# Designing a nanobody against a Vibrio DUF4019 protein

The target is a DUF4019 domain-containing protein from Vibrio: MLRILTLLLSCWAASVAASSNRVEQVADAWLTIVDSGEYAVSWRKSDEFFQSQISEEEWLAAVEKARNPLGEKVSRELVDKQVHADLPSAPSGDYLFITYRTDFETKLATKETLILRDNRGHWGVVGYFVE

The starting nanobody, numbered sequentially: QVKLEESGGGLVQAGGSLRLSCAASERILSLGYRAWFRQAPGAEREFVAVISMVTGSTYYADSVKGRFTISRDNAKVTVYLQMNNLKREDTAVYFCAVLLFVVYSPTEEDYNYWGQGTQVTVSS

A model of the two together, with the target as the first chain:
Amino acid sequence: MLRILTLLLSCWAASVAASSNRVEQVADAWLTIVDSGEYAVSWRKSDEFFQSQISEEEWLAAVEKARNPLGEKVSRELVDKQVHADLPSAPSGDYLFITYRTDFETKLATKETLILRDNRGHWGVVGYFVE
Amino acid sequence: QVKLEESGGGLVQAGGSLRLSCAASERILSLGYRAWFRQAPGAEREFVAVISMVTGSTYYADSVKGRFTISRDNAKVTVYLQMNNLKREDTAVYFCAVLLFVVYSPTEEDYNYWGQGTQVTVSS
């Protein structure tokens, strides 16, 4: 009886984890790159549309200005996800907006917004905002 | 390089209305923010209004709230500033600006591209 309950809970938990959005794993990996200060890498691993709109040098300057005053990331919590299709004036495809509440060394409850685009099965970052 | 062109400025009597337009190249990032700033003679440039090109969310300076409306067209290529109930204090050069990414505590310096400006003169 206990062994059967443990197997069922493990299978259910594994199924929920396996059904977690693959795009969230892409988002987490990309944010880890930013958290480590590897800003050039974050640009290179972004979506090609993002890269076409901002140069690597412009991105480095912008993300340094946004993140350096905040210090190290202490915790990050996903608080909202919104799916958008057919955004006007943007490349075709599905977009995912992920909102986080993030504590940094110098600022609590910072809002991070990450936007990812599905480009023919490849999710990539097209926007990052810190407020 | 992104090119921004403002239009719609001119001379108007107090209480009147104007609509400013800001057109950007089709290659400009459709994500991010567009803003209007203004600069009166002898004053520092000041924020007027901003719109998110993605969500359509807007924010206004207190001095213009309720009188000015920022909007975008369906293609998100042109941004407008509808200015109603104009006052002499609204006389300024109005600038369109683009913020590619929302930075922590953004300032005027964070805006990446600027238009040449359009003169608005409100006669009393």

Every structure here is computed, and every binding outcome is inferred from those models rather than measured.

## The target's helices and strands

What happens when the binder changes Leu31 to Phe, Val102 to Leu and Pro106 to Thr? Predicted affinity increases greatly, and this becomes the working design. In CDR1, Leu31 only grazes the target's Phe49 and Val126, whereas Phe31 nestles among its Leu87, Tyr95, Phe97, Ile115, Val126 and Phe129. In CDR3, Val102 rests on target Phe129, while Leu102 reaches target Trp59, Ala62, Val63, Ala66 and Tyr128. It keeps a backbone hydrogen bond to target Val130 and adds one to Tyr128.

Neither residue at binder position 106 makes steady contact. Better filling of the two hydrophobic patches probably outweighs the contacts that binder Ser30 and Tyr104 lose, though the changes cannot be credited separately.

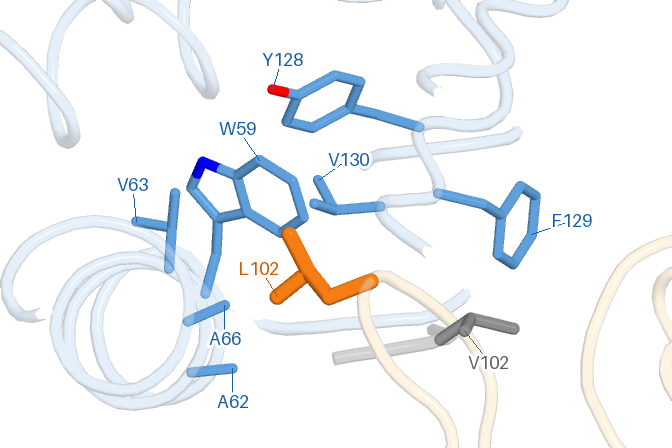
Val102 to Leu, with the old side chain gray, the new one orange and target residues, including Trp59, Val63 and Tyr128, blue. These views use one predicted model apiece and draw its polar contacts as dashes; only those that persist from model to model count as bonds in the text.

How does the binder respond to changing Ile28 to Phe and Thr55 to Ser? The modelled interaction gets stronger, and both changes stay. Position 28 makes the same backbone hydrogen bond to target Ser89 either way. In CDR2, Thr55 only brushes the target's Lys111 and Glu131, but Ser55 hydrogen bonds to Glu131, as binder Tyr33 stops doing so. The unbranched serine may present its hydroxyl to the carboxylate more easily.

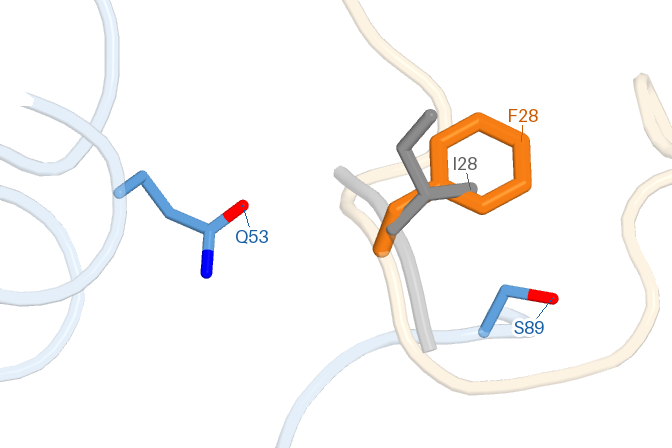
Ile28 to Phe, beside target Gln53 and Ser89.

What about Val54 to Trp with Leu102 to Trp? Predicted affinity is much lower, so the working design stands. Binder Val54 sits against target Thr113 and Phe129, and Leu102 fills the patch around target Trp59. With both tryptophans, the nanobody cannot be placed reliably. Either large ring might be too bulky for its site.

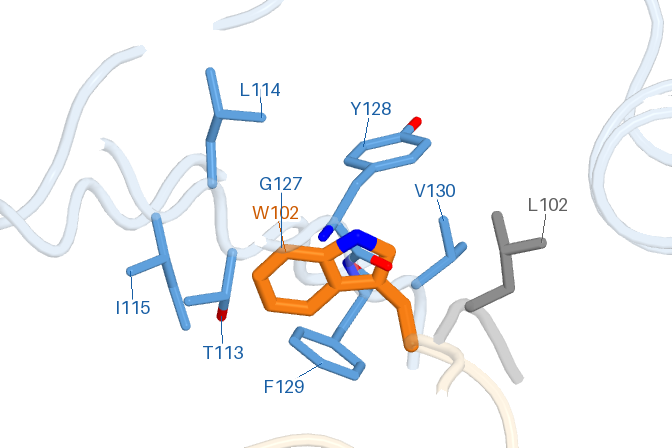
Leu102 to Trp, overlaid on the earlier pose near target Tyr128, Phe129 and Val130.

## CDR1 and CDR2, from target Ser89 to Glu131

Where do Phe28 to Gln and Ser52 to Arg lead? The pair is predicted to be strongly deleterious and is dropped. Beforehand, the binder's Phe28 bonds to target Ser89 through its backbone, and its Ser52 lightly touches target Glu131. Arginine could in principle pair with that glutamate, but this design has no dependable binding geometry, leaving the cause unclear.

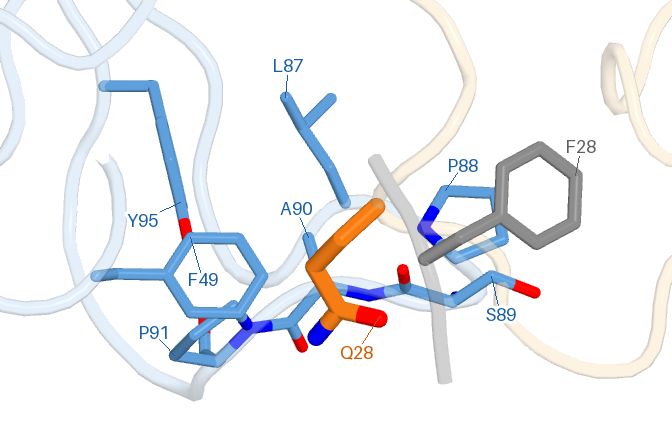
Phe28 to Gln, superimposed on the earlier pose near target Phe49, Leu87 and Ser89.

What follows from Leu29 to Met, Phe31 to Tyr and Ser55 to Thr? The modelled interaction gets much weaker, and none is kept. The nanobody docks differently. Its position 29 loses contact with target Phe49 and a backbone bond to Ser89, and position 55 loses its bond to target Glu131. Tyr31 meets only the target's Phe97 and Thr113. Its hydroxyl may be unwelcome in the hydrophobic pocket, although the other changes could also drive the shift.

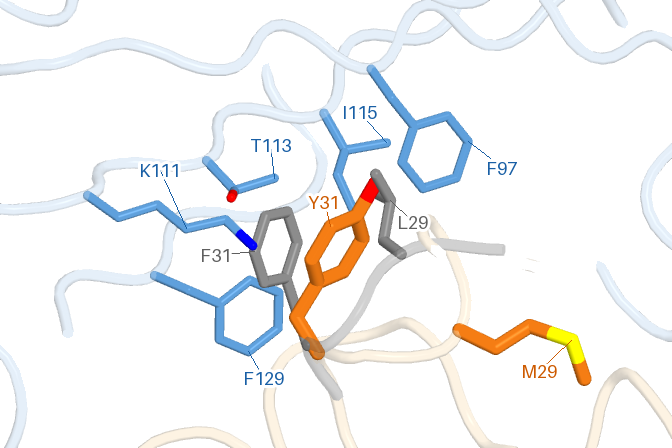
Phe31 to Tyr and Leu29 to Met, with the old binder overlaid on the new pose near target Phe97, Thr113 and Phe129.

How do Gly32 to Ser and Val54 to Phe fare? Predicted affinity decreases sharply, and the working design is unchanged. Locally, little differs: binder position 32 still skims target Phe129, and position 54 still lies against target Thr113 and Phe129. However, binder Phe31 loses contact with target Phe97, suggesting that added bulk nearby disturbs the seating of its ring.

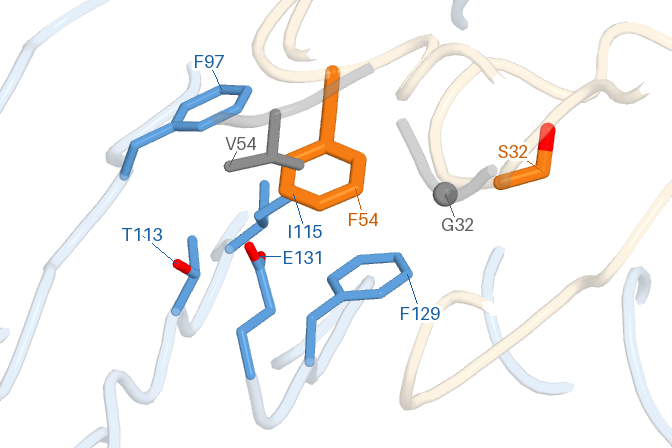
Val54 to Phe and Gly32 to Ser, with target Phe97, Thr113 and Phe129.

## Charged and nonpolar surfaces

What is the effect of Arg27 to Tyr and Leu102 to Glu? Predicted affinity is far lower, and both are discarded. In the working design, binder Arg27 has only a glancing contact with target Ser89, while Leu102 is surrounded by largely nonpolar target side chains. No trustworthy complex emerges after the changes. The cost of burying a negative charge at position 102 is a plausible reason.

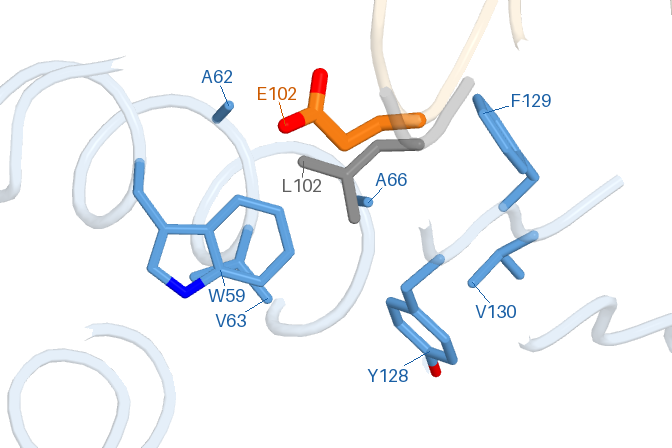
Leu102 to Glu, with target Trp59, Ala62, Val63, Ala66 and Tyr128.

What comes of Ser30 to Val and Tyr33 to Arg? Together they are predicted to be highly deleterious, so neither stays. Binder Ser30 hydrogen bonds to the backbone of target Pro88, and Tyr33 leans on target Phe129. In the altered pose, Val30 has no steady partner and Arg33 forms a salt bridge with target Glu131. That charge pair apparently cannot make up for the lost arrangement.

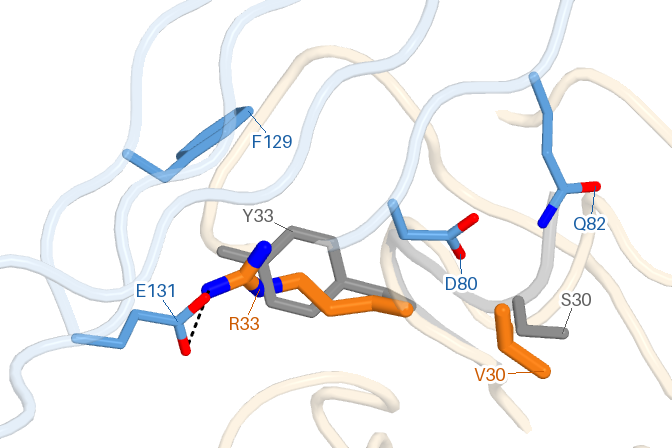
Tyr33 to Arg and Ser30 to Val, with the old binder superimposed on the new pose near target Phe129 and Glu131.

What if the binder changes Phe28 to Asp and Asp110 to Leu? The modelled interaction becomes far weaker, and the design is set aside. Its placement is too uncertain to tell whether position 28 retains its backbone bond to target Ser89. Leucine cannot replace the salt bridge from binder Asp110 to target Lys65, which may account for part of the decline.

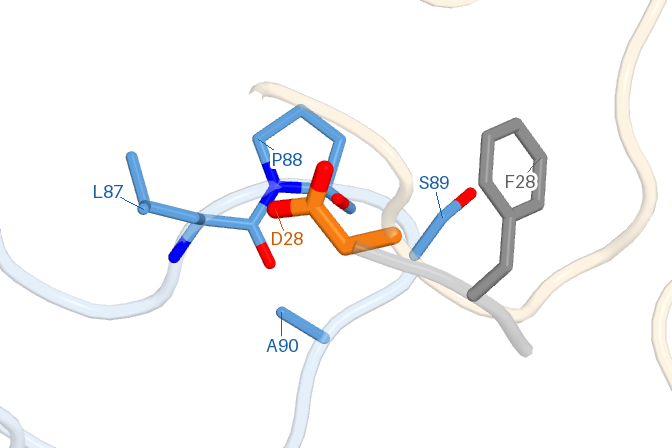
Phe28 to Asp, laid over the earlier pose beside target Leu87, Pro88, Ser89 and Ala90.

## The aromatic contacts

How does Leu29 to Met play out alongside Phe101 to Tyr? Predicted affinity decreases, and the working design stays as it is. Binder Phe101 lies among the target's Phe50, Gln53, Ile54, Trp59 and Gly127. Tyr101 keeps these neighbors, adds target Phe129 and hydrogen bonds to the backbone of target Val126. Met29, however, gives up Leu29's contact with target Phe49 and backbone bond to Ser89, merely brushing Gln53 and Ser89. That loss, or the cost of burying a hydroxyl, may outweigh the gains.

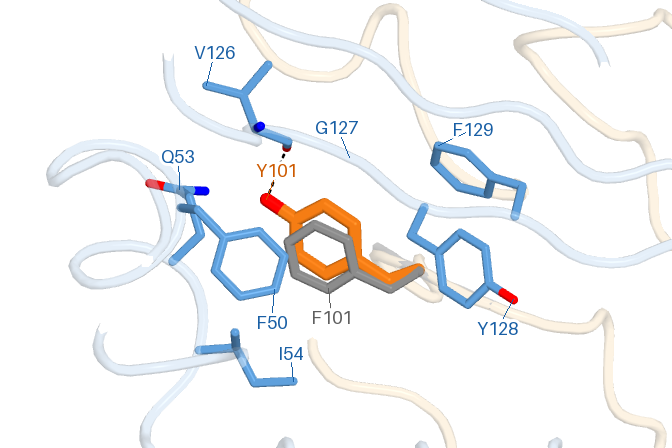
Phe101 to Tyr, with target Phe50, Gln53, Ile54 and Val126.

What do Phe31 to Trp and Tyr113 to Thr bring? Predicted affinity is lower, so neither is adopted. Trp31 touches the same target residues as Phe31. Binder position 113 loses its faint contact with target Gln53, and binder Phe101 also parts from Gln53. The larger ring seems to add nothing, but the loosening around Gln53 could equally explain the result.

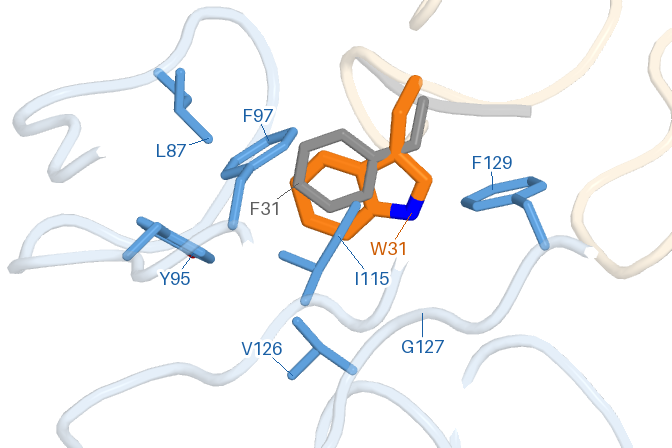
Phe31 to Trp, among target Leu87, Tyr95, Phe97, Ile115 and Phe129.

## CDR3 and its surroundings

What happens with Val103 to Thr and Tyr104 to Pro? The pair is predicted to be beneficial and joins the working design. Binder Thr103 rests against target Val130, as valine does, and Pro104 just reaches Val130, whereas Tyr104 has no steady contact. Elsewhere, binder Tyr33 regains its hydrogen bond to target Glu131, and binder Phe101 picks up target Phe129. Proline restricts the backbone, so it may hold CDR3 in a suitable shape.

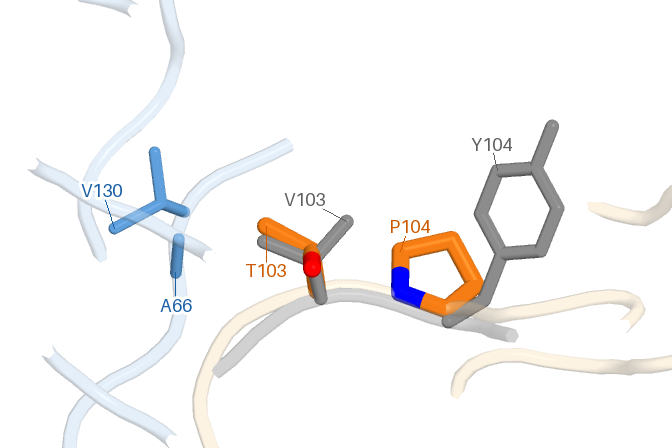
Val103 to Thr and Tyr104 to Pro, near target Ala66 and Val130.

How does a design with Leu29 to Gln, Phe101 to Leu and Asp110 to Tyr compare? Predicted affinity decreases steeply, and the changes are left behind. Before them, binder Leu29 contacts target Phe49, Gln53 and Val126, Phe101 fills the site beside target Phe50, and Asp110 pairs with target Lys65. Afterward, no reliable docking is found. Losing a nonpolar side chain, an aromatic ring and a charge together probably removes too much support.

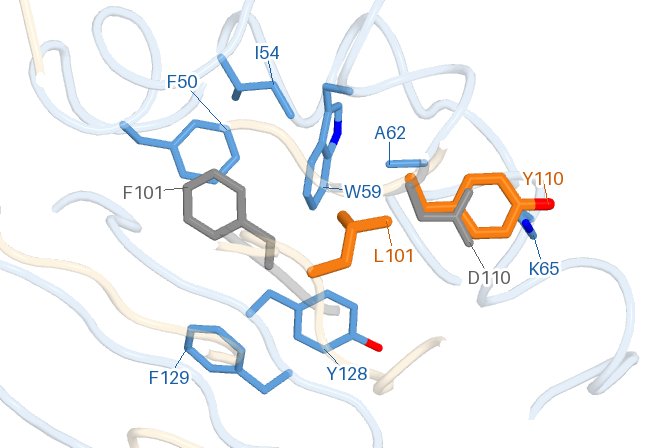
Phe101 to Leu and Asp110 to Tyr, overlaid on the earlier pose near target Phe50, Trp59 and Lys65.

And Phe31 to Met, Leu100 to Phe and Phe101 to Tyr? The modelled interaction is much weaker, and the working design holds. Of their former target neighbors, Met31 retains only Phe97 and Tyr101 only Ile54. Binder position 100 trades target Gln53 for a slight touch of Phe129, and binder Phe28 loses its backbone bond to target Ser89. Binder Thr103 finds new contacts, but these seem a poor exchange for loosening both aromatic sites.

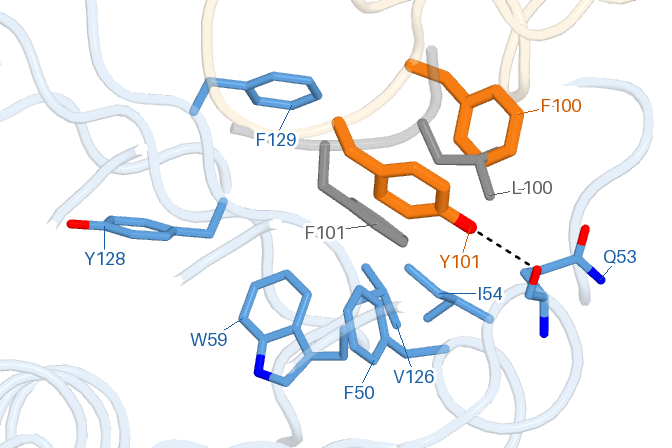
Phe101 to Tyr and Leu100 to Phe, with target Phe50, Gln53, Ile54 and Phe129.

What results from Met53 to Gly and Leu99 to Lys? Predicted affinity is higher, and both are kept. Neither position steadily touches the target before or after, so direct contacts do not explain the gain. The backbone bond to target Ser89 passes from binder Phe28 to Arg27. Binder Ser55 now meets target Lys111, and binder Tyr113 hydrogen bonds to target Gln53, while Phe101 loses target Phe129. The changes may let the loops settle differently.

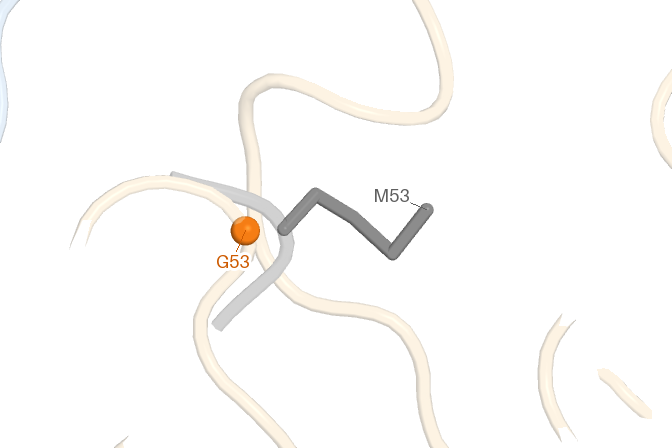
Met53 to Gly, with no target residue near enough to be drawn.

## The whole interface

This last design is the best overall, with far higher predicted affinity than the starting nanobody: QVKLEESGGGLVQAGGSLRLSCAASERFLSFGYRAWFRQAPGAEREFVAVISGVSGSTYYADSVKGRFTISRDNAKVTVYLQMNNLKREDTAVYFCAVKLFLTPSTTEEDYNYWGQGTQVTVSS

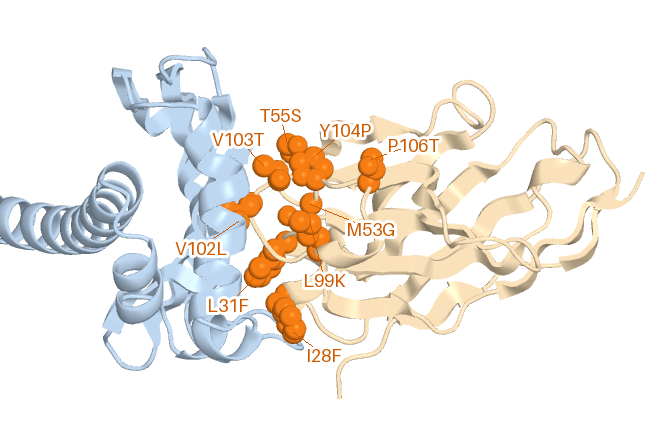
The final complex, with the target pale blue, the binder pale orange and side chains that differ from the start as orange spheres.

The predictions favor a binder built around three hydrophobic anchors: Phe31 in the pocket lined by target Leu87, Tyr95 and Phe97; Phe101 beside target Phe50, Ile54 and Trp59; and Leu102 against target Trp59, Ala62, Val63 and Ala66, with its backbone bonded to target Tyr128 and Val130.

Around them, the models favor a compact Val54 and well-placed polar groups. The binder's Tyr33, Ser52 and Ser55 offer hydroxyls to target Glu131, its Asp110 pairs with target Lys65, and its CDR1 backbone bonds to target Ser89. Binder Phe28 ends up against target Phe49 and Gln53. The pairs Thr103 with Pro104 and Gly53 with Lys99 appear to help indirectly.

Because every design combines changes, lessons about single positions remain inferences. With that caution, the predictions argue against large rings at binder position 54, tryptophan or a negative charge at 102, replacing either anchoring phenylalanine, and giving up the salt bridge at 110.